A helical minibinder against a SnoaL-like domain

The target is a SnoaL-like domain-containing protein from Mycobacteriaceae: MLILEGPADGADIVTDVMGRWKAGVDFHRPEQVAALFTEDALFQGLHPDPTRGTAAIIDYYAGQPQDLWAEFALLTCRRYTAGMIVGYLAVDFHAGTRSVTSTHLTVVLVHGSTGWHIAHYHVSLIP

The starting design is a minibinder of 71 residues: EELTEEEKEAARLMALQHFAKTGDENGSRAPLQKWLEENSEEIYKYVKLAFPDFTREKLELFKEVALSYAQ

Predicted complex (target, then binder):
Amino acid sequence: MLILEGPADGADIVTDVMGRWKAGVDFHRPEQVAALFTEDALFQGLHPDPTRGTAAIIDYYAGQPQDLWAEFALLTCRRYTAGMIVGYLAVDFHAGTRSVTSTHLTVVLVHGSTGWHIAHYHVSLIP
Amino acid sequence: EELTEEEKEAARLMALQHFAKTGDENGSRAPLQKWLEENSEEIYKYVKLAFPDFTREKLELFKEVALSYAQ
């Protein structure tokens, strides 16, 4: 388990973005999920090849089981600048009732003209 | 007012997620109905995140569709 110190500046922002992410995942809305990302976002899902850009993110989430749903908990986050927050989360991905995949997720959030977006997303399995 | 097909599917998914989360192998009607009534505002906010045009007038229909997947 990754242990990080201290209360986290930006926790409300990370939780808000990830709550919107969860709603898009749970209701199988791949374009809505991708809209939370920057146009050139770096993305590493639960597959070996990372991707760049929102088109690949749409394809990734459109290809997930219809009954995929997620639970997350914020482990910590760190605000590096007024416009940049890195979040660490535990995420359980459920395929209906058939399986649960426990992961750690790192997201890098950036603030642009339309609000906070995910510029980098990297999920890894918890052994 | 009518739910879109996507909103109907969301209601189905929410019911199934509830059964999975609560360990309800039988899809029991009364517990789902109670949960829907007790958490109506939170459900509205959650659905509205995924469906920005979702209205409170649709919420009762949404809950009815979800409940139709229970015993």
């Amino acid at each position: 388990m990754l242990i990080l110190e201290g209360p986290a500046d930006g926790a409300d922002i990370v939780t808000d973005v990830m709550g919107r992410w969860k709603a898009g995942v749970d209701f199988h809305r791949p374009e809505q999920v991708a809209a939370l990302f920057t146009e050139d976002a770096l993305f590493q899902g639960l597959h070996p090849d990372p991707t760049r850009g929102t088109a690949a993110i749409i394809d990734y989430y459109a290809g997930q089981p219809q009954d995929l749903w997620a639970e997350f908990a914020l482990l910590t986050c760190r605000r590096y600048t007024a416009g940049m927050i890195v979040g660490y989360l535990a995420v359980d991905f459920h395929a209906g009732t058939r399986s649960v995949t426990s992961t750690h997720l790192t997201v890098v959030l950036v603030h642009g003209s339309t609000g906070w977006h995910i510029a980098h997303y990297h999920v890894s399995l918890i052994p | 007012e009518e739910l879109t097909e996507e909103e109907k599917e969301a209601a189905r998914l929410m019911a199934l997620q509830h059964f999975a989360k609560t360990g309800d192998e039988n899809g029991s009607r009364a517990p789902l109905q109670k949960w829907l009534e007790e958490n109506s505002e939170e459900i509205y906010k959650y659905v509205k995140l995924a469906f920005p045009d979702f209205t409170r007038e649709k919420l009762e229909l949404f809950k009815e569709v979800a409940l139709s997947y229970a015993q």

The site centers on target F27, which is surrounded by binder A10 and L13 from helix 1, Y46 and A50 from helix 2, and F51 from the following loop. Farther along helix 1, binder Q17, A20 and K21 lie against target W69. Salt bridges join binder E6 to target R29 and binder K21 to target E71, while binder L49 rests on target R20 and A23. All structures and outcomes here are computed, and none has been tested by experiment. Each variant is made from the current lead, initially the starting design.

Per the model, binding after A10N, A20S and F51W moves sharply downward. Binder N10 and W51 still meet target F27, but the tryptophan leaves target R29, and S20 only grazes target W69 and T97. Binder L13 also loses target F27, and Q17 its hydrogen bond to the target D26 backbone. Extra bulk around F27 may displace helix 1, although no one substitution can be blamed.

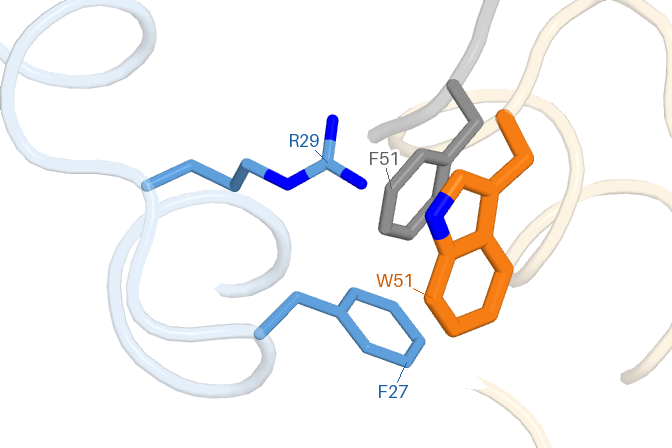
Binder F51W near target F27 and R29, with the old side chain in gray, the new one in orange and target residues in blue. Each close-up shows one of several predicted models, with close polar atoms joined by dashes; the text goes by what most predictions agree on, which may be fewer bonds.

With A10L, Y46R and L49K applied, predicted binding is greatly reduced. The model cannot place this variant reliably, so its contacts are unknown. Positive charges in helix 2 may be unwelcome near target R20, and leucine at binder position 10 may crowd target F27.

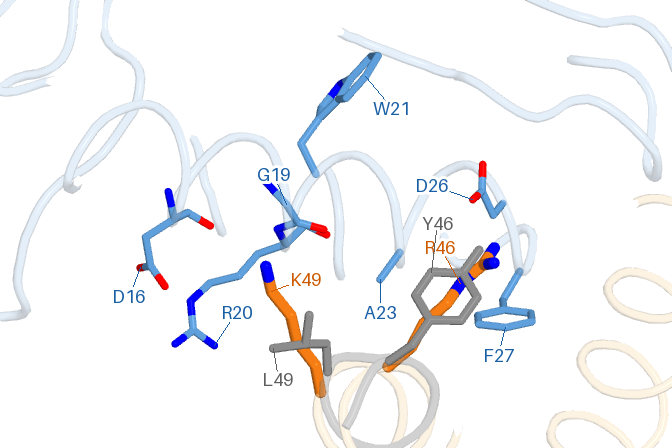
Y46R and L49K, overlaid on the earlier pose, near target R20, A23, D26 and F27.

Given K21Y, the variant is expected to fall short of the current lead in binding. The binder's lysine both lies against target W69 and pairs with target E71. Tyrosine preserves the packing but has no charge, so the missing salt bridge is the likely cost.

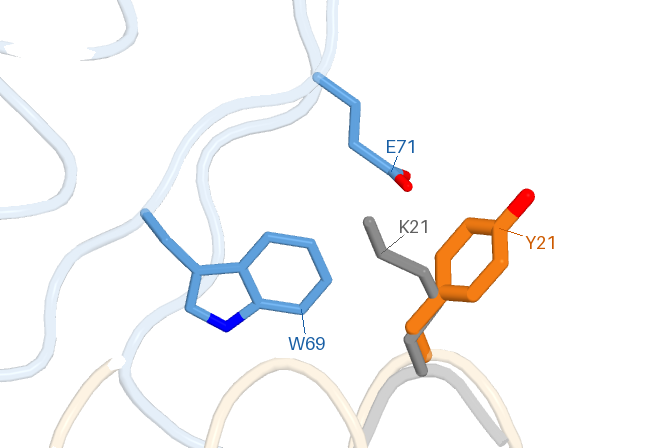
K21Y beside target W69 and E71.

For the A10V variant, predicted binding deteriorates severely. Valine still touches target F27, but binder F51 no longer does. The space seems to fit a methyl group closely, so that even a modest branched side chain disturbs the other residues around the ring.

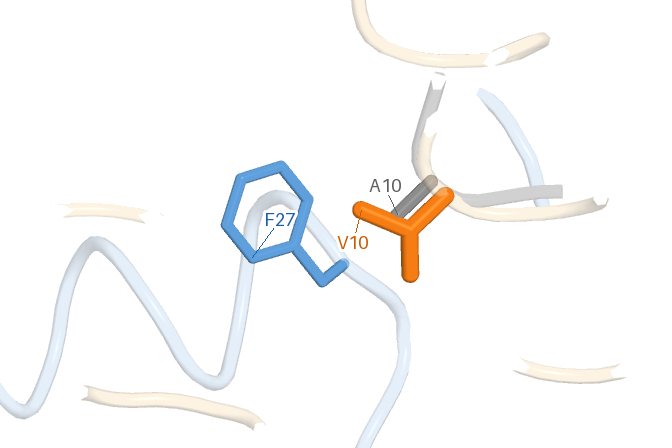
A10V beside target F27.

The Y46H variant is predicted to outperform the current lead in binding. Histidine in helix 2 keeps the tyrosine's packing against target A23, D26 and F27 and its hydrogen bond to D26, and also reaches target K22. The smaller polar ring may suit this partly charged surface better, even though binder L13 loses target D67 and binder L49 loses target A23. Y46H is carried forward.

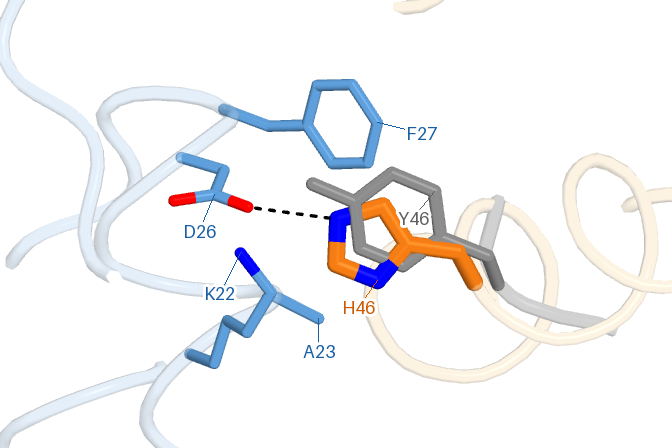
Y46H among target K22, A23, D26 and F27.

When L13A, V47I and A50E are introduced into the current lead, modelled binding declines steeply. All three original side chains touch target F27, and the variant has no dependable bound arrangement. Shortening L13 removes nonpolar surface, while glutamate would put a charge where binder A50 sits against target A23 and F27. Either could contribute.

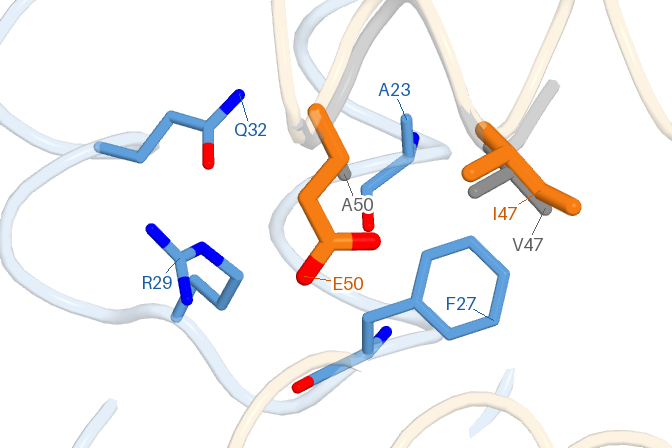
A50E and V47I, overlaid on the earlier pose, near target A23, F27, R29 and Q32.

Per the model, binding after E9R, K21A and H46Y moves downward. Binder R9 gains a hydrogen bond to target Q66, which the glutamate scarcely reached. However, binder A21 keeps target W69 without the salt bridge to E71, and binder Y46 gives up target K22. Both losses agree with the earlier single substitutions, and they apparently outweigh the new bond.

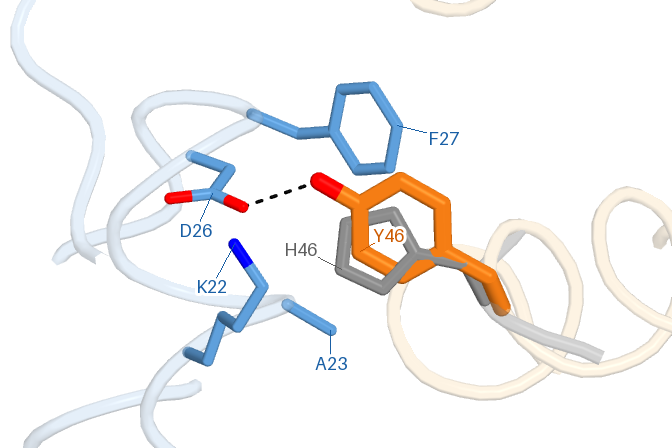
H46Y among target K22, A23, D26 and F27.

With Q17I, A50M and F51H applied, computed binding is much reduced, and the binder's position becomes uncertain. Isoleucine cannot supply the glutamine's hydrogen bond to the target D26 backbone. Methionine adds bulk and histidine adds polarity beside target F27, but these possible costs cannot be separated.

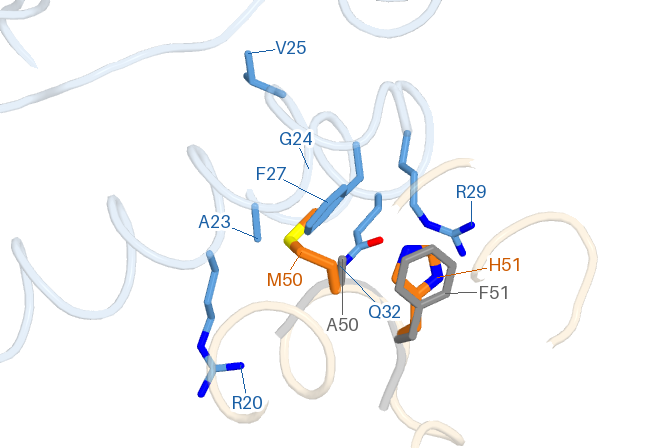
A50M and F51H, overlaid on the earlier pose, near target A23, G24, F27 and R29.

Given M14L, Q17H and L49Y, the variant is expected to surpass the current lead in binding. Binder L14 settles against target F27, which methionine only brushed. Binder H17 exchanges the backbone hydrogen bond for packing against target D26 and keeps W69. Binder Y49 gives up a backbone hydrogen bond to target Q32, but spans target G19, R20 and A23 and hydrogen-bonds to D16. Elsewhere, binder E9 bonds to target Q66, and binder A20 and P52 meet target W69 and Q32, respectively. The fit appears closer across the site, and all three substitutions are carried forward.

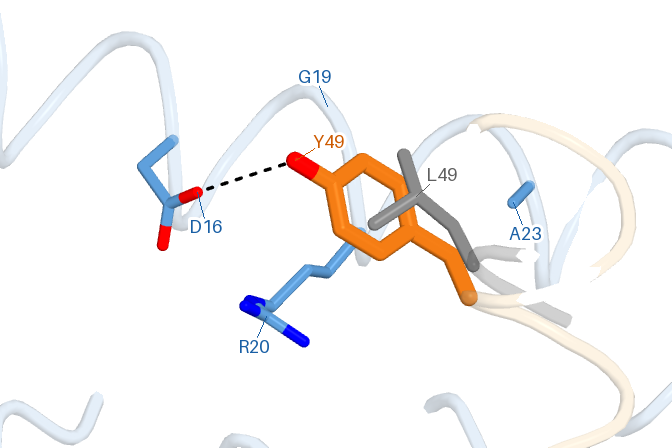
L49Y beside target D16, G19, R20 and A23.

For the variant with E9L, A50N and F51Q, predicted binding deteriorates greatly. No trustworthy complex emerges. Leucine cannot keep the hydrogen bond from binder E9 to target Q66, and polar amides are plausibly poor replacements for the methyl and phenyl groups against target F27.

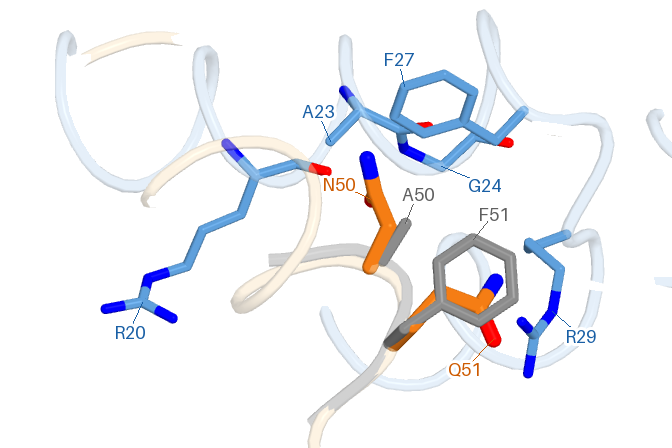
A50N and F51Q, overlaid on the earlier pose, near target A23, F27 and R29.

The variant with E9I, V47A and A50Q is predicted to underperform the current lead by a wide margin. Its placement is also unresolved. Judging from the old contacts, it withdraws some of binder V47's cover from target F27, forces a longer side chain into position 50 and forfeits the bond to target Q66.

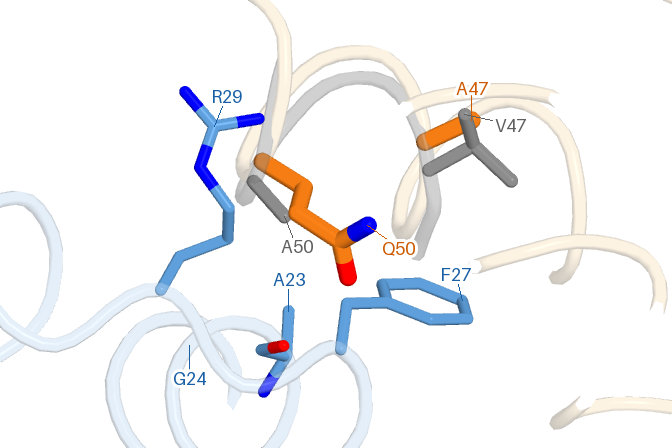
A50Q and V47A, overlaid on the earlier pose, near target A23, G24, F27 and R29.

When L14I, Y49L and A50S are introduced, modelled binding declines. Binder I14 and S50 both stay against target F27, and the serine hydrogen-bonds to target Q32 and the A23 backbone in place of alanine's backbone bond to R29. Binder L49 retains only target R20, while binder V47 and P52 lose target F27 and Q32. The new polar contacts seem not to compensate for looser packing.

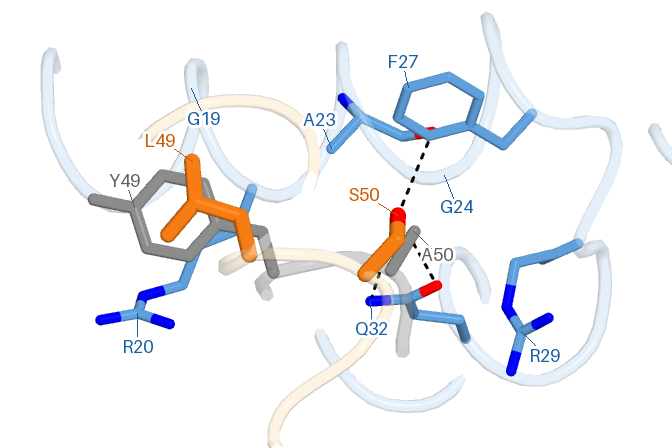
A50S and Y49L near target R20, A23, F27, R29 and Q32.

Per the model, binding after H17W, A50H and F51Q moves far downward, leaving no reliable structure to inspect. Tryptophan enlarges the binder residue that meets target D26 and W69. As in earlier variants, a larger residue at binder position 50 accompanies the loss of F51, which probably disrupts the enclosure of target F27.

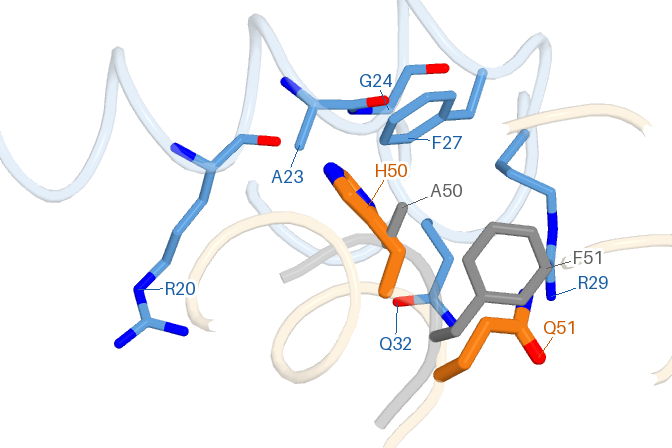
A50H and F51Q, overlaid on the earlier pose, near target A23, F27, R29 and Q32.

With A10L, L13Y and H46M applied, predicted binding is strongly reduced, and the new contacts cannot be assigned. Both helix 1 substitutions add bulk beside target F27, which suggests crowding. Methionine is also ill equipped to replace the histidine's hydrogen bond to target D26.

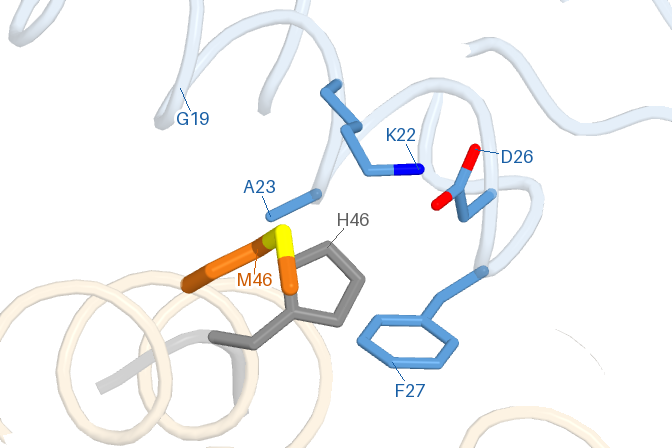
H46M near target G19, K22, A23, D26 and F27.

Given A10V, now in the updated background, the variant is expected to fall far short of the current lead. Valine again touches target F27, and this time binder L14 and V47 lose it. Binder E9 also loses target Q66, and new backbone hydrogen bonds from binder Y49 and A50 to target Q32 bring no rescue. The same result in two backgrounds argues for a tight size limit at position 10.

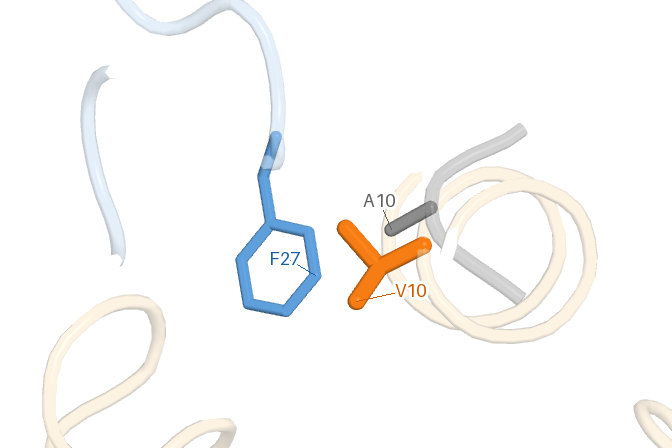
A10V next to target F27.

For the variant with H17Q, H46Y and F54L, computed binding deteriorates markedly. Binder Q17 and Y46 both hydrogen-bond to target D26, and loop position 54 has no lasting target contact before or after. These local contacts do not explain so large a drop. Binder L14 and V47 lose target F27, however, and binder E9 loses target Q66, suggesting a shift in how the helices sit.

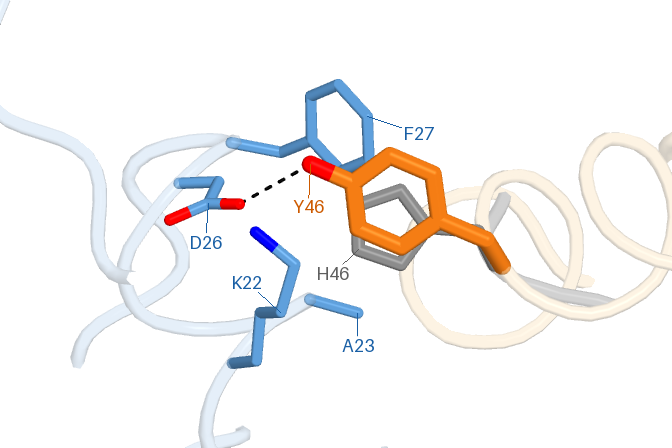
H46Y beside target K22, A23, D26 and F27.

The L13E variant is predicted to underperform the current lead in binding. Glutamate hydrogen-bonds to target H28 instead of covering F27. Binder L14 and V47 also come away from that ring, and binder E9 from target Q66. A polar contact at the edge appears to be a poor exchange for hydrophobic packing at the center.

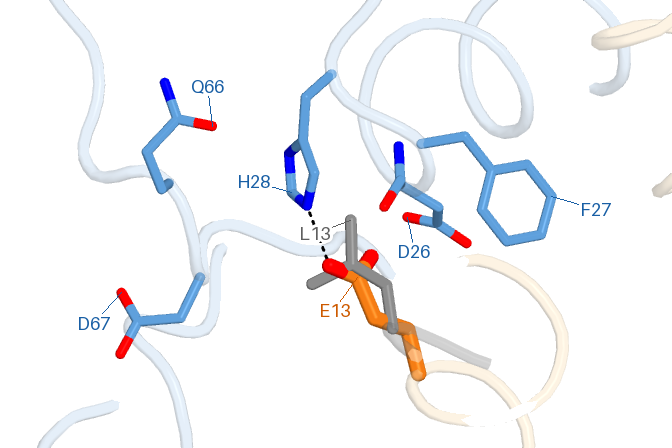
L13E near target F27, H28, Q66 and D67.

When E6K is introduced, modelled binding holds about steady. The salt bridge to target R29 disappears, and the lysine makes only glancing contact. This pair near the start of helix 1 seems to contribute little, as is common for charges that water can reach.

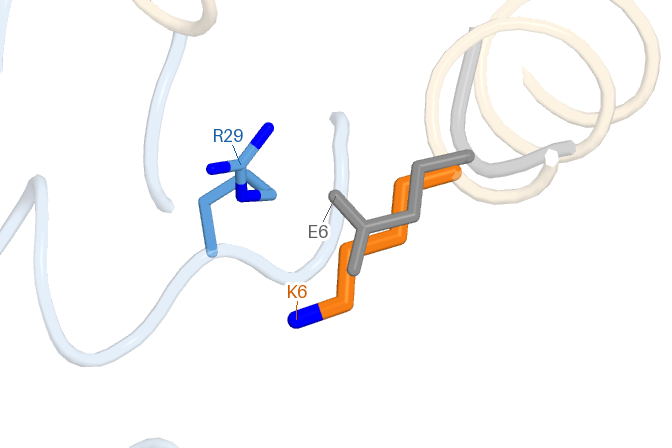
E6K beside target R29.

Per the model, binding after Y49D moves neither clearly up nor down, and the current lead is retained. Aspartate stays against target R20 but loses target D16, G19 and A23. The tyrosine's broad contact therefore looks dispensable, unless attraction to R20 offsets its loss. The earlier joint gain may owe more to M14L or Q17H, though neither is tested alone.

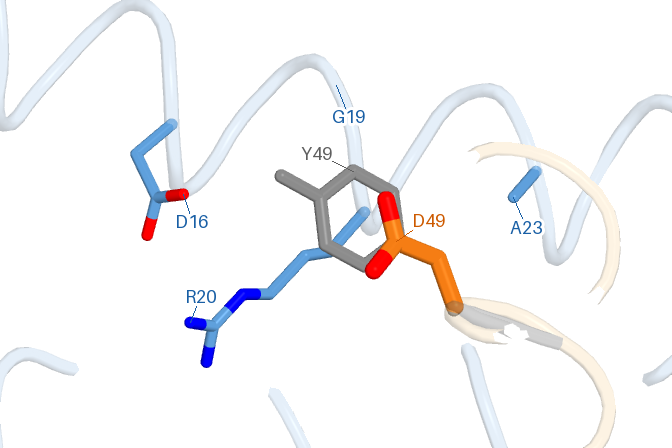
Y49D beside target D16, G19, R20 and A23.

The best design overall carries M14L, Q17H, Y46H and L49Y. Its interface is modelled with confidence, and it is predicted to bind far better than the starting design.

Its sequence is: EELTEEEKEAARLLALHHFAKTGDENGSRAPLQKWLEENSEEIYKHVKYAFPDFTREKLELFKEVALSYAQ

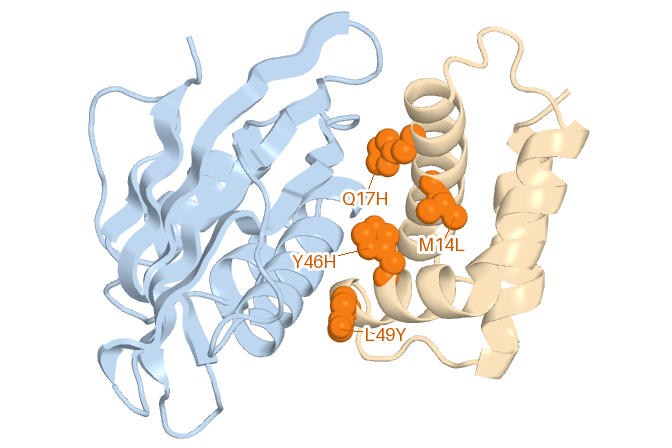
The final complex, with the target in pale blue, the binder in pale orange and side chains that differ from the start as orange spheres.

The predictions favor, above all, a close nonpolar enclosure of target F27, built from binder A10, L13, L14, V47, A50 and F51. The clearest requirements are a residue as small as alanine at position 10 and a hydrophobic one at position 13. Position 50 also appears to need a small side chain and position 51 a phenylalanine, although both change only alongside other positions.

Around this center, the predictions favor histidine at binder position 46, against target K22 and D26, and lysine at position 21, lying on target W69 and pairing with E71. Histidine at binder position 17 fits against target D26 and W69, while positions 6 and 49 each tolerate a change of charge. The things to avoid are crowding or charge around target F27, loss of the salt bridge to target E71, and hydrogen bonds gained at the expense of the central packing.